The target was a catechol 2,3-dioxygenase-like lactoylglutathione lyase family enzyme from Sphingomonas.

Target sequence: MRALLLAALAVATPTLAQDRPAPVAARGDHVAISVTDLDRSAEFYKRVFGFPELKAPVKNRRWLDLGGGFAMHIIPDRTAPVGVDRGNHIAFAVANFDGFVAMLVREGIPFTDFEDKPSTIQRLRTDGVRQVYIHDPDGHRIEVNDAAPNR

Starting minibinder sequence: MKSKEEIKKLNLEELIKYMEEVLAEVEKAARETGDKELEEAVKILEFQIAVMKNNGPDDPMLAEEQREVFIAYSKLVYEYMEELRRLAAQ

Predicted complex (target, then binder):
Amino acid sequence: MRALLLAALAVATPTLAQDRPAPVAARGDHVAISVTDLDRSAEFYKRVFGFPELKAPVKNRRWLDLGGGFAMHIIPDRTAPVGVDRGNHIAFAVANFDGFVAMLVREGIPFTDFEDKPSTIQRLRTDGVRQVYIHDPDGHRIEVNDAAPNR
Amino acid sequence: MKSKEEIKKLNLEELIKYMEEVLAEVEKAARETGDKELEEAVKILEFQIAVMKNNGPDDPMLAEEQREVFIAYSKLVYEYMEELRRLAAQ
């Protein structure tokens, strides 16, 4: 009388459901801006921020080194106005924020908070980062902040 | 014109008052001469005063940087006004 031992080793058949592969890794490479006057704009960013110039591999372009292998490509002959949406801006962190604001004042470069209140530093971030907004010669909106490196 | 040492001793309220006094003097000189450099100086001093008023109470180290900007700029403006007066007397 009976001892039936069913040991079914269920070999787990892999399901045919595909695992999603990891996304292809990407990194930031550059931002491009379209401007009315190539040299005026390139000289503005170099003077105000001190960005080194890169050798552009295309004619009639100026490329600036923004650090970390990230560049700004400046493209001439803009015909459309720059948009006025405050949310559309590039940001640069500066190590000496107080000195940077002093430079803005010495150079007569207007700055605002996010809401365009003149001559006002924004202090709303809970991490204590301060922000100002300036505009380039064509009206591209730029945030400048004092965020620590590698954040 | 106060000396650099006198300006450094002013508290924020006293400093803003002095900056406004300098602005008023430069505005008067700009009106009287029609000089375009003095008209530009008025705009720059107005900007410096606005930055100090809007941010100085919350940011003492920024206020100190802005004090130094004002000291340097006001010195240049006074030297320019003195030169204009000297030339007008010739």

All structures were predicted, and every binding outcome was computed from them rather than measured.

The first round introduced Leu62Asn and Gln66Phe into the binder, and the pair lost heavily on predicted binding against the starting design, the initial parent. In helix 4, Leu62 had rested against target Val101 and Ile121, while Gln66 had only grazed target Val101, Ala102 and Val105. The variant could not be placed reliably. A polar amide may have suited this nonpolar patch poorly, or the new ring may have crowded it.

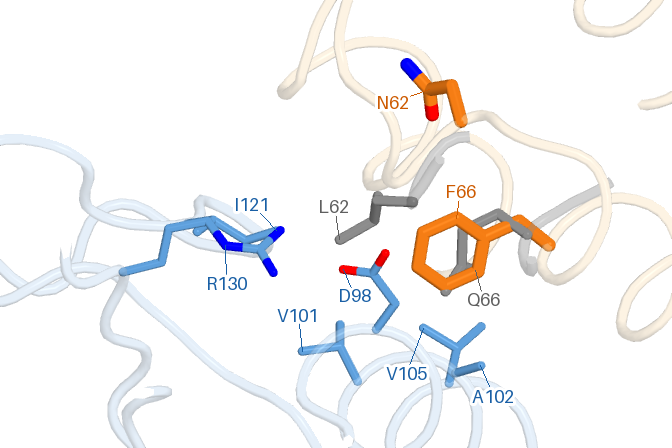
Leu62Asn and Gln66Phe near target Val101, Ala102, Val105 and Ile121, with old side chains in gray, new ones in orange and target residues in blue. The close-ups each come from a single predicted structure, whose polar contacts are dashed; the text follows the consensus of the predictions, so the two can differ.

The Gln48Met variant's modelled binding fell far short of the parent's. At this helix 3 position, methionine lay against target Val105 just as glutamine had. Elsewhere, binder Asp58 lost contact with target Arg123, and binder Val69 with target Arg106, but the local contacts did not explain the decline.

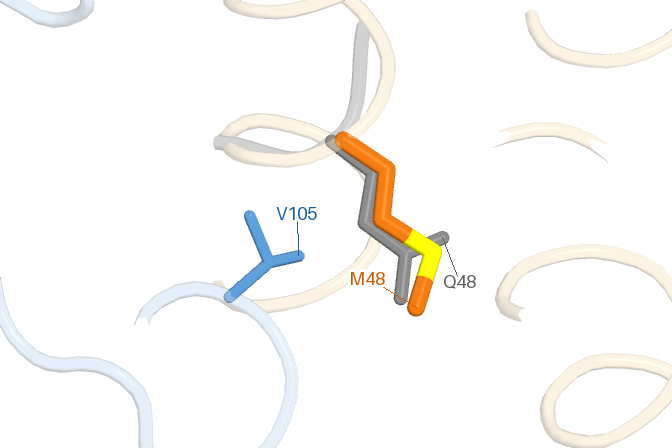
Gln48Met beside target Val105.

The model suggested that Gln48Ile with Asn55Tyr left affinity much lower than before. Binder Gln48 had touched target Val105, while Asn55, also in helix 3, had hydrogen-bonded to the backbone of target Ser119 and Ile121 and leaned against the latter. No dependable binding arrangement emerged. Tyrosine probably could not reproduce the bonds of a short amide, although its effect was not isolated.

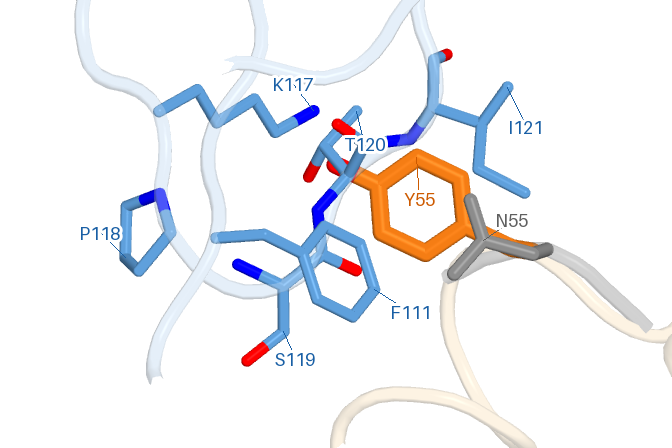
Asn55Tyr, with the variant overlaid on the parent's pose, near target Phe111, Ser119, Thr120 and Ile121.

The predicted effect of Phe47Leu and Asp58Arg was a sharp reduction in target engagement. From helix 3, Phe47 had covered target Val105, Gly108, Ile109 and Phe111, and Asp58 had met target Arg123. The variant's position on the target was uncertain. Reduced hydrophobic coverage and repulsion between the arginines were both plausible causes.

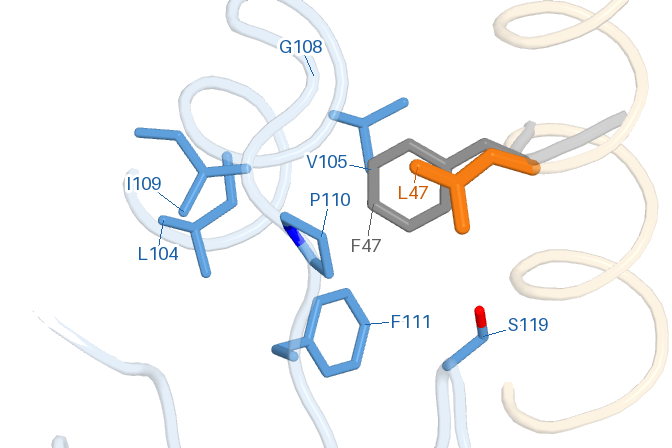
Phe47Leu, superposed on the parent's pose, among target Val105, Gly108, Ile109 and Phe111.

Phe47Met, tried alone, was flagged for a large predicted loss of affinity. Methionine still reached target Val105 and Gly108 but no longer Ile109 or Phe111, and binder Val51 parted from target Val105. A flexible chain, though hydrophobic, apparently could not replace the broad face of an aromatic ring.

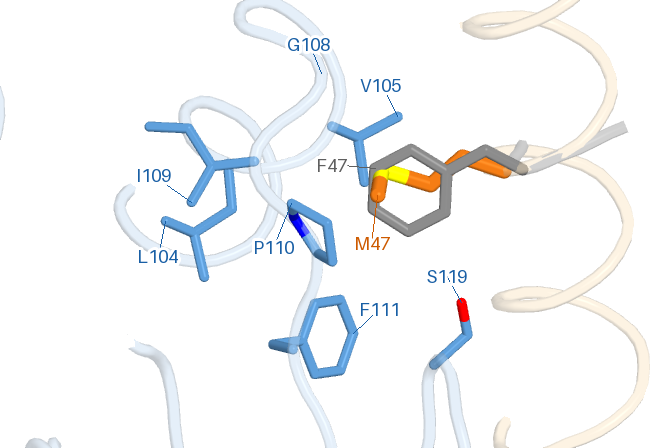
Phe47Met among target Val105, Gly108, Ile109 and Phe111.

Against the parent, Gln48Ile with Val69Ala was expected to lose on binding by a wide margin. Binder Gln48 had adjoined target Val105, and Val69 in helix 4 had contacted target Ala102 and Arg106. The complex could not be modelled with confidence. Alanine may have been too short to reach the target helix, or branched isoleucine may have fitted badly.

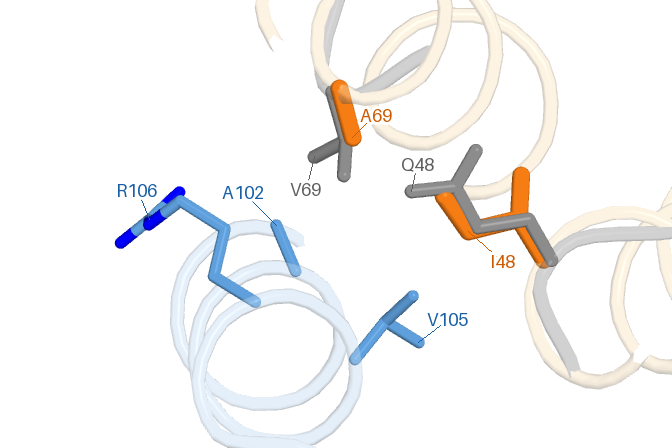
Gln48Ile and Val69Ala, overlaid on the parent's pose, beside target Ala102, Val105 and Arg106.

In the seventh round, the Ile44His variant far outperformed the parent in predicted binding. Ile44, in helix 3, had made no consistent contact, whereas histidine lay against target Val105 and hydrogen-bonded to its backbone. Binder Val51 also gained contact with target Ser119, and binder Gln66 with target Val105, although binder Asp58 drew away from target Arg123. Backbone carbonyls near the end of a helix often lack partners, so the imidazole may have supplied a bond that isoleucine could not. This variant became the parent.

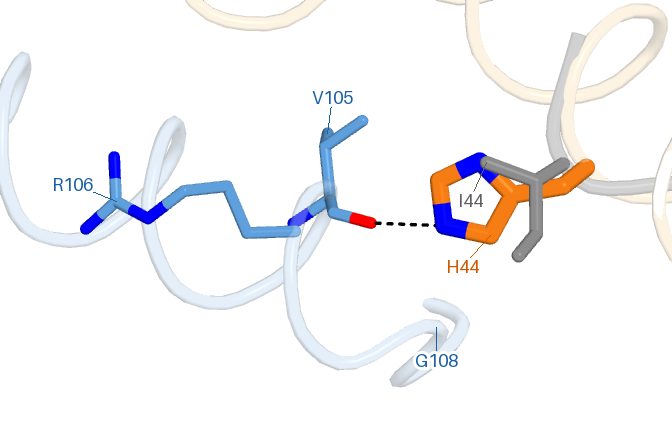
Ile44His beside target Val105, Arg106 and Gly108.

Adding Phe47Thr and Asn54His left modelled affinity far below that of the new parent. Binder Phe47 had spanned target Val105 and the loop from Gly108 to Phe111, but threonine merely brushed target Ser119. In helix 3, His54 preserved the hydrogen bonds of Asn54 to target Thr120 and the backbone of Pro118 and Ser119. Binder Val51 and Gln66 both lost target Val105. These changes pointed toward the missing phenyl ring, without excluding a cost from histidine.

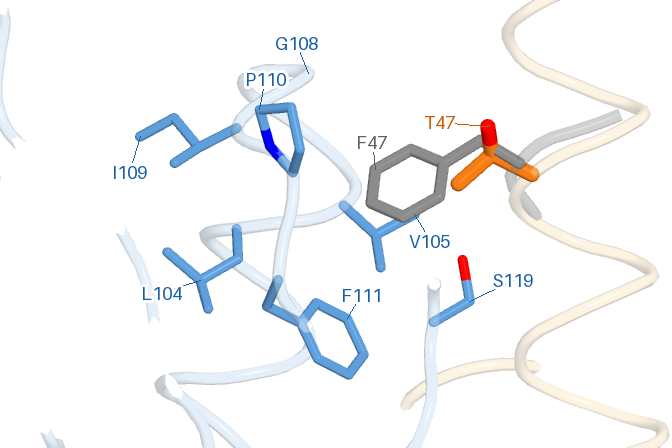
Phe47Thr among target Val105, Ile109, Pro110, Phe111 and Ser119.

With Val51His, computed target engagement was greatly reduced. The helix 3 valine had nestled among target Val105, Phe111 and Ser119, and its replacement yielded no trustworthy placement of the binder. A larger, polar ring was probably hard to accommodate in this mostly hydrophobic space.

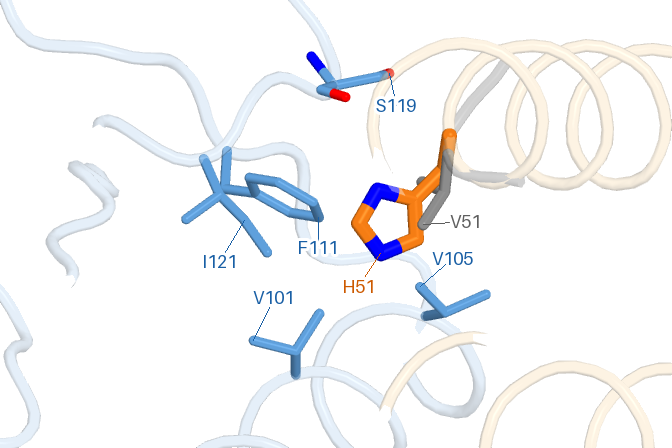
Val51His, superposed on the parent's pose, near target Val105, Phe111 and Ser119.

The prediction for Val51Ala with Asn54Ser signalled a severe loss of affinity. The parent's valine had met target Val105, Phe111 and Ser119, and its asparagine had bonded to the target loop from Pro118 to Thr120. The new contacts could not be assigned reliably. Both substitutions shortened a side chain, so either could have left a gap.

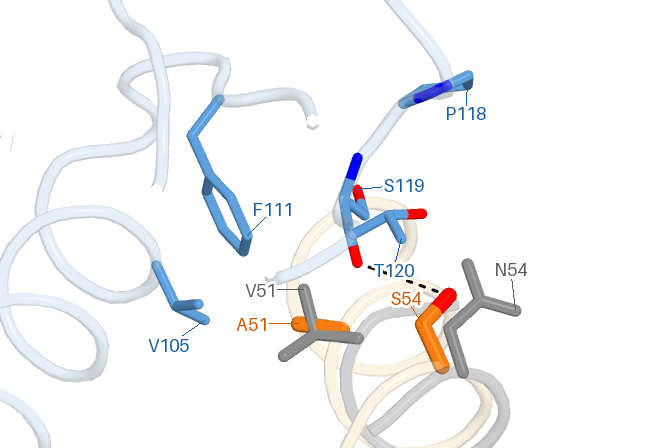
Val51Ala and Asn54Ser near target Val105, Phe111, Pro118, Ser119 and Thr120.

Ala50Gln roughly tied with the parent on predicted binding. Alanine in helix 3 had scarcely reached target Ser119, whereas glutamine rested against it and formed a hydrogen bond. The cost of desolvating and ordering a flexible side chain may have offset that bond, and the substitution was not retained.

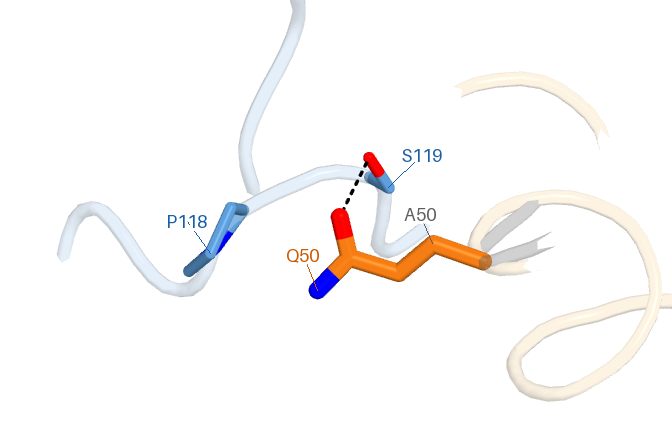
Ala50Gln beside target Pro118 and Ser119.

The Asn55Glu variant badly underperformed the parent in modelled binding. Binder Asn55 had bonded to the backbone of target Ser119 and Ile121, and with glutamate no convincing complex was obtained. Glutamate is longer and charged, and its carboxylate cannot donate a hydrogen bond, which suggested that this loop needed the reach or the donor group of asparagine.

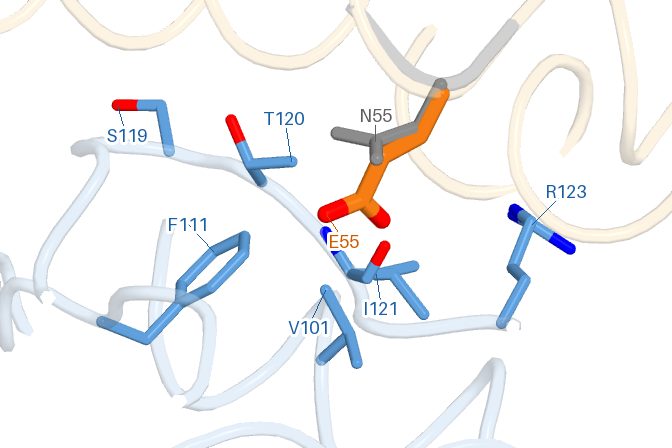
Asn55Glu, overlaid on the parent's pose, near target Ser119, Thr120, Ile121 and Arg123.

In the thirteenth round, the model suggested that Asp58Gln with Gln66Leu left affinity higher than before. Binder Asp58 had only skimmed target Arg123, while glutamine lay along it and hydrogen-bonded to it. Leu66 kept the contact of Gln66 with target Val105 and added Ala102. Binder Glu65 also gained target Ala102 as binder Val69 lost it, and binder His44 no longer nestled against target Val105. The new bond, better nonpolar coverage or both may have been responsible, and the substitutions were carried forward together.

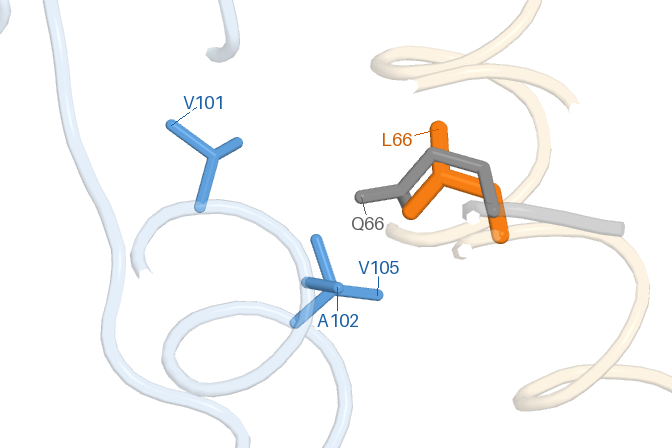
Gln66Leu beside target Val101, Ala102 and Val105.

The computed effect of Asn55Asp with Glu65Gln was far weaker engagement than in this updated parent. Binder Asn55 had held the target backbone at Ser119 and Ile121, and Glu65 in helix 4 had touched target Asp98 and Ala102. The variant found no well-defined position. Aspartate matches asparagine in size but lacks its donor group, a plausible cause, although a contribution from Glu65Gln remained possible.

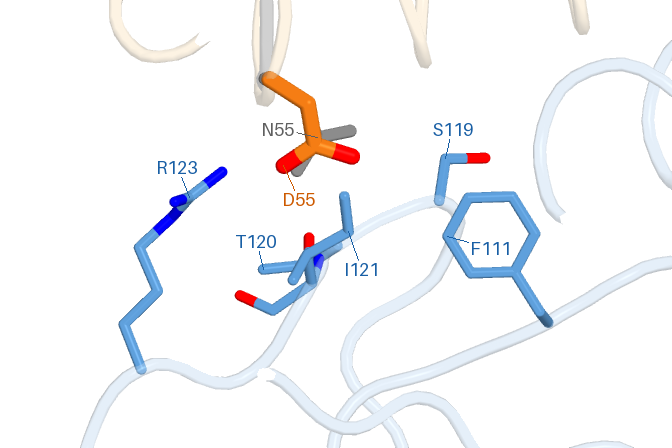
Asn55Asp, superposed on the parent's pose, near target Ser119, Thr120, Ile121 and Arg123.

Leu62Tyr was flagged for a steep drop in expected affinity. Tyrosine retained the contacts of leucine with target Asp98 and Val101 and also reached Ile121. However, binder His44 lost both its contact with target Arg106 and its bond to that residue's backbone, and Asp59, in a binder loop, lost its salt bridge to target Arg123. The bulkier ring may have shifted the binder enough to disturb distant interactions.

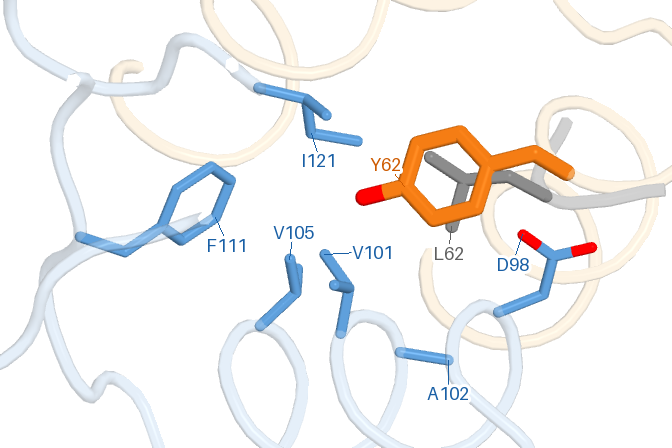
Leu62Tyr among target Asp98, Val101 and Ile121.

Against the parent, Val51Gln with Asn55Asp lost heavily on predicted binding. Binder Val51 had sat against target Val105, Phe111 and Ser119, a helical turn from the backbone bonds made by binder Asn55. No reliable arrangement was found for the variant. Burial of a polar group and removal of a donor both fitted earlier rounds, but could not be separated here.

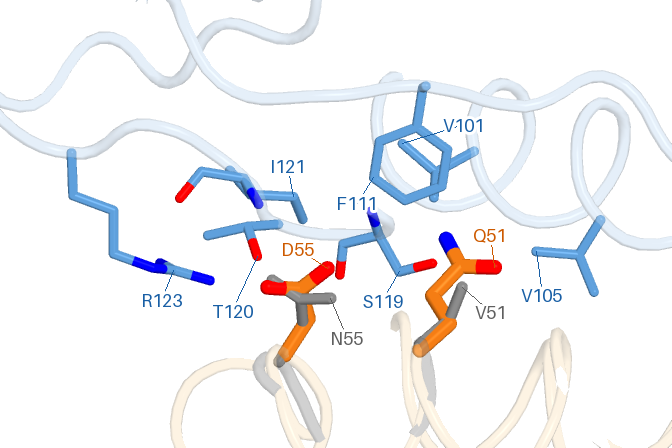
Val51Gln and Asn55Asp, overlaid on the parent's pose, near target Val105, Phe111, Ser119 and Ile121.

The Ala50Ile variant's modelled binding paralleled the parent's. Isoleucine made fuller contact with target Ser119 than alanine had, but was not adopted. Since neither a polar nor a nonpolar replacement had mattered much, this binder position appeared to be peripheral.

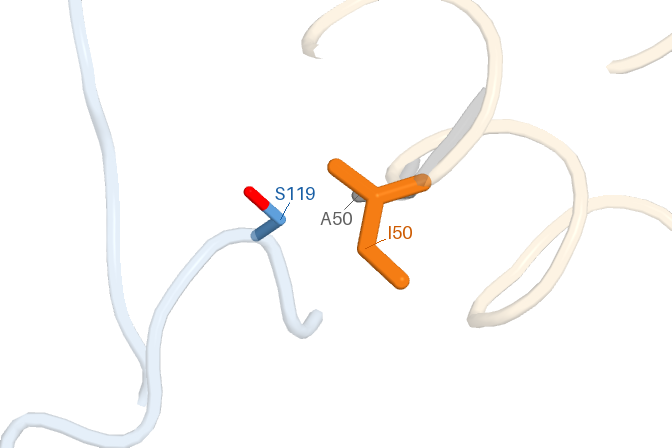
Ala50Ile beside target Ser119.

The model suggested that Glu65Lys left affinity about where it was. Lysine kept the contacts of glutamate with target Asp98 and Ala102 and added Gly99. A positive charge near the target aspartate might have seemed helpful, but no salt bridge appeared, perhaps because the charged groups stayed solvated. The parent was kept.

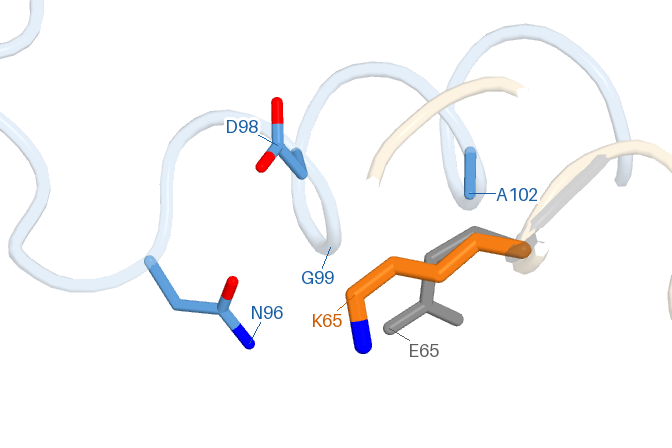
Glu65Lys near target Asp98, Gly99 and Ala102.

The best design overall carried Ile44His, Asp58Gln and Gln66Leu, and ranked far above the starting design in predicted binding.

Final sequence: MKSKEEIKKLNLEELIKYMEEVLAEVEKAARETGDKELEEAVKHLEFQIAVMKNNGPQDPMLAEELREVFIAYSKLVYEYMEELRRLAAQ

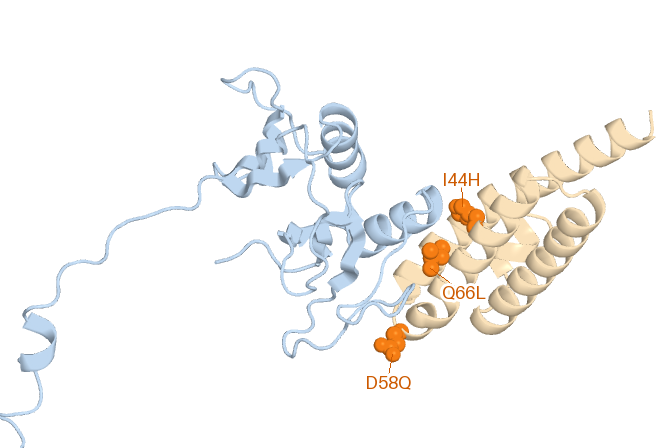
The whole final complex, with the target in pale blue, the binder in pale orange and the side chains that differ from the start as orange spheres.

Taken together, the predictions favored a binder whose helices 3 and 4 covered the hydrophobic surface around target Val101, Val105 and Phe111 with closely fitting side chains. On the binder, this meant an aromatic ring at position 47, a compact valine at 51 and leucine at 62. Around that core they favored hydrogen bonds to the target backbone, from binder His44 to target Val105 and Arg106, and from binder Asn54 and Asn55 to the target loop between Pro118 and Ile121. Binder Gln58 and Leu66 were favored as a pair, while binder Asp59, never varied, formed salt bridges with target Arg123 and Arg130.

Binder positions 50 and 65 tolerated the single substitutions tried, and added contacts there brought no clear predicted benefit. The predictions weighed against removing the ring at 47, replacing Gln48 with methionine, placing a larger polar residue at 51, putting an acid at 55 or enlarging 62 to tyrosine. Changes to binder Asn54 and Val69 fared poorly but were tried only in combination, so the case for preserving those residues was less direct.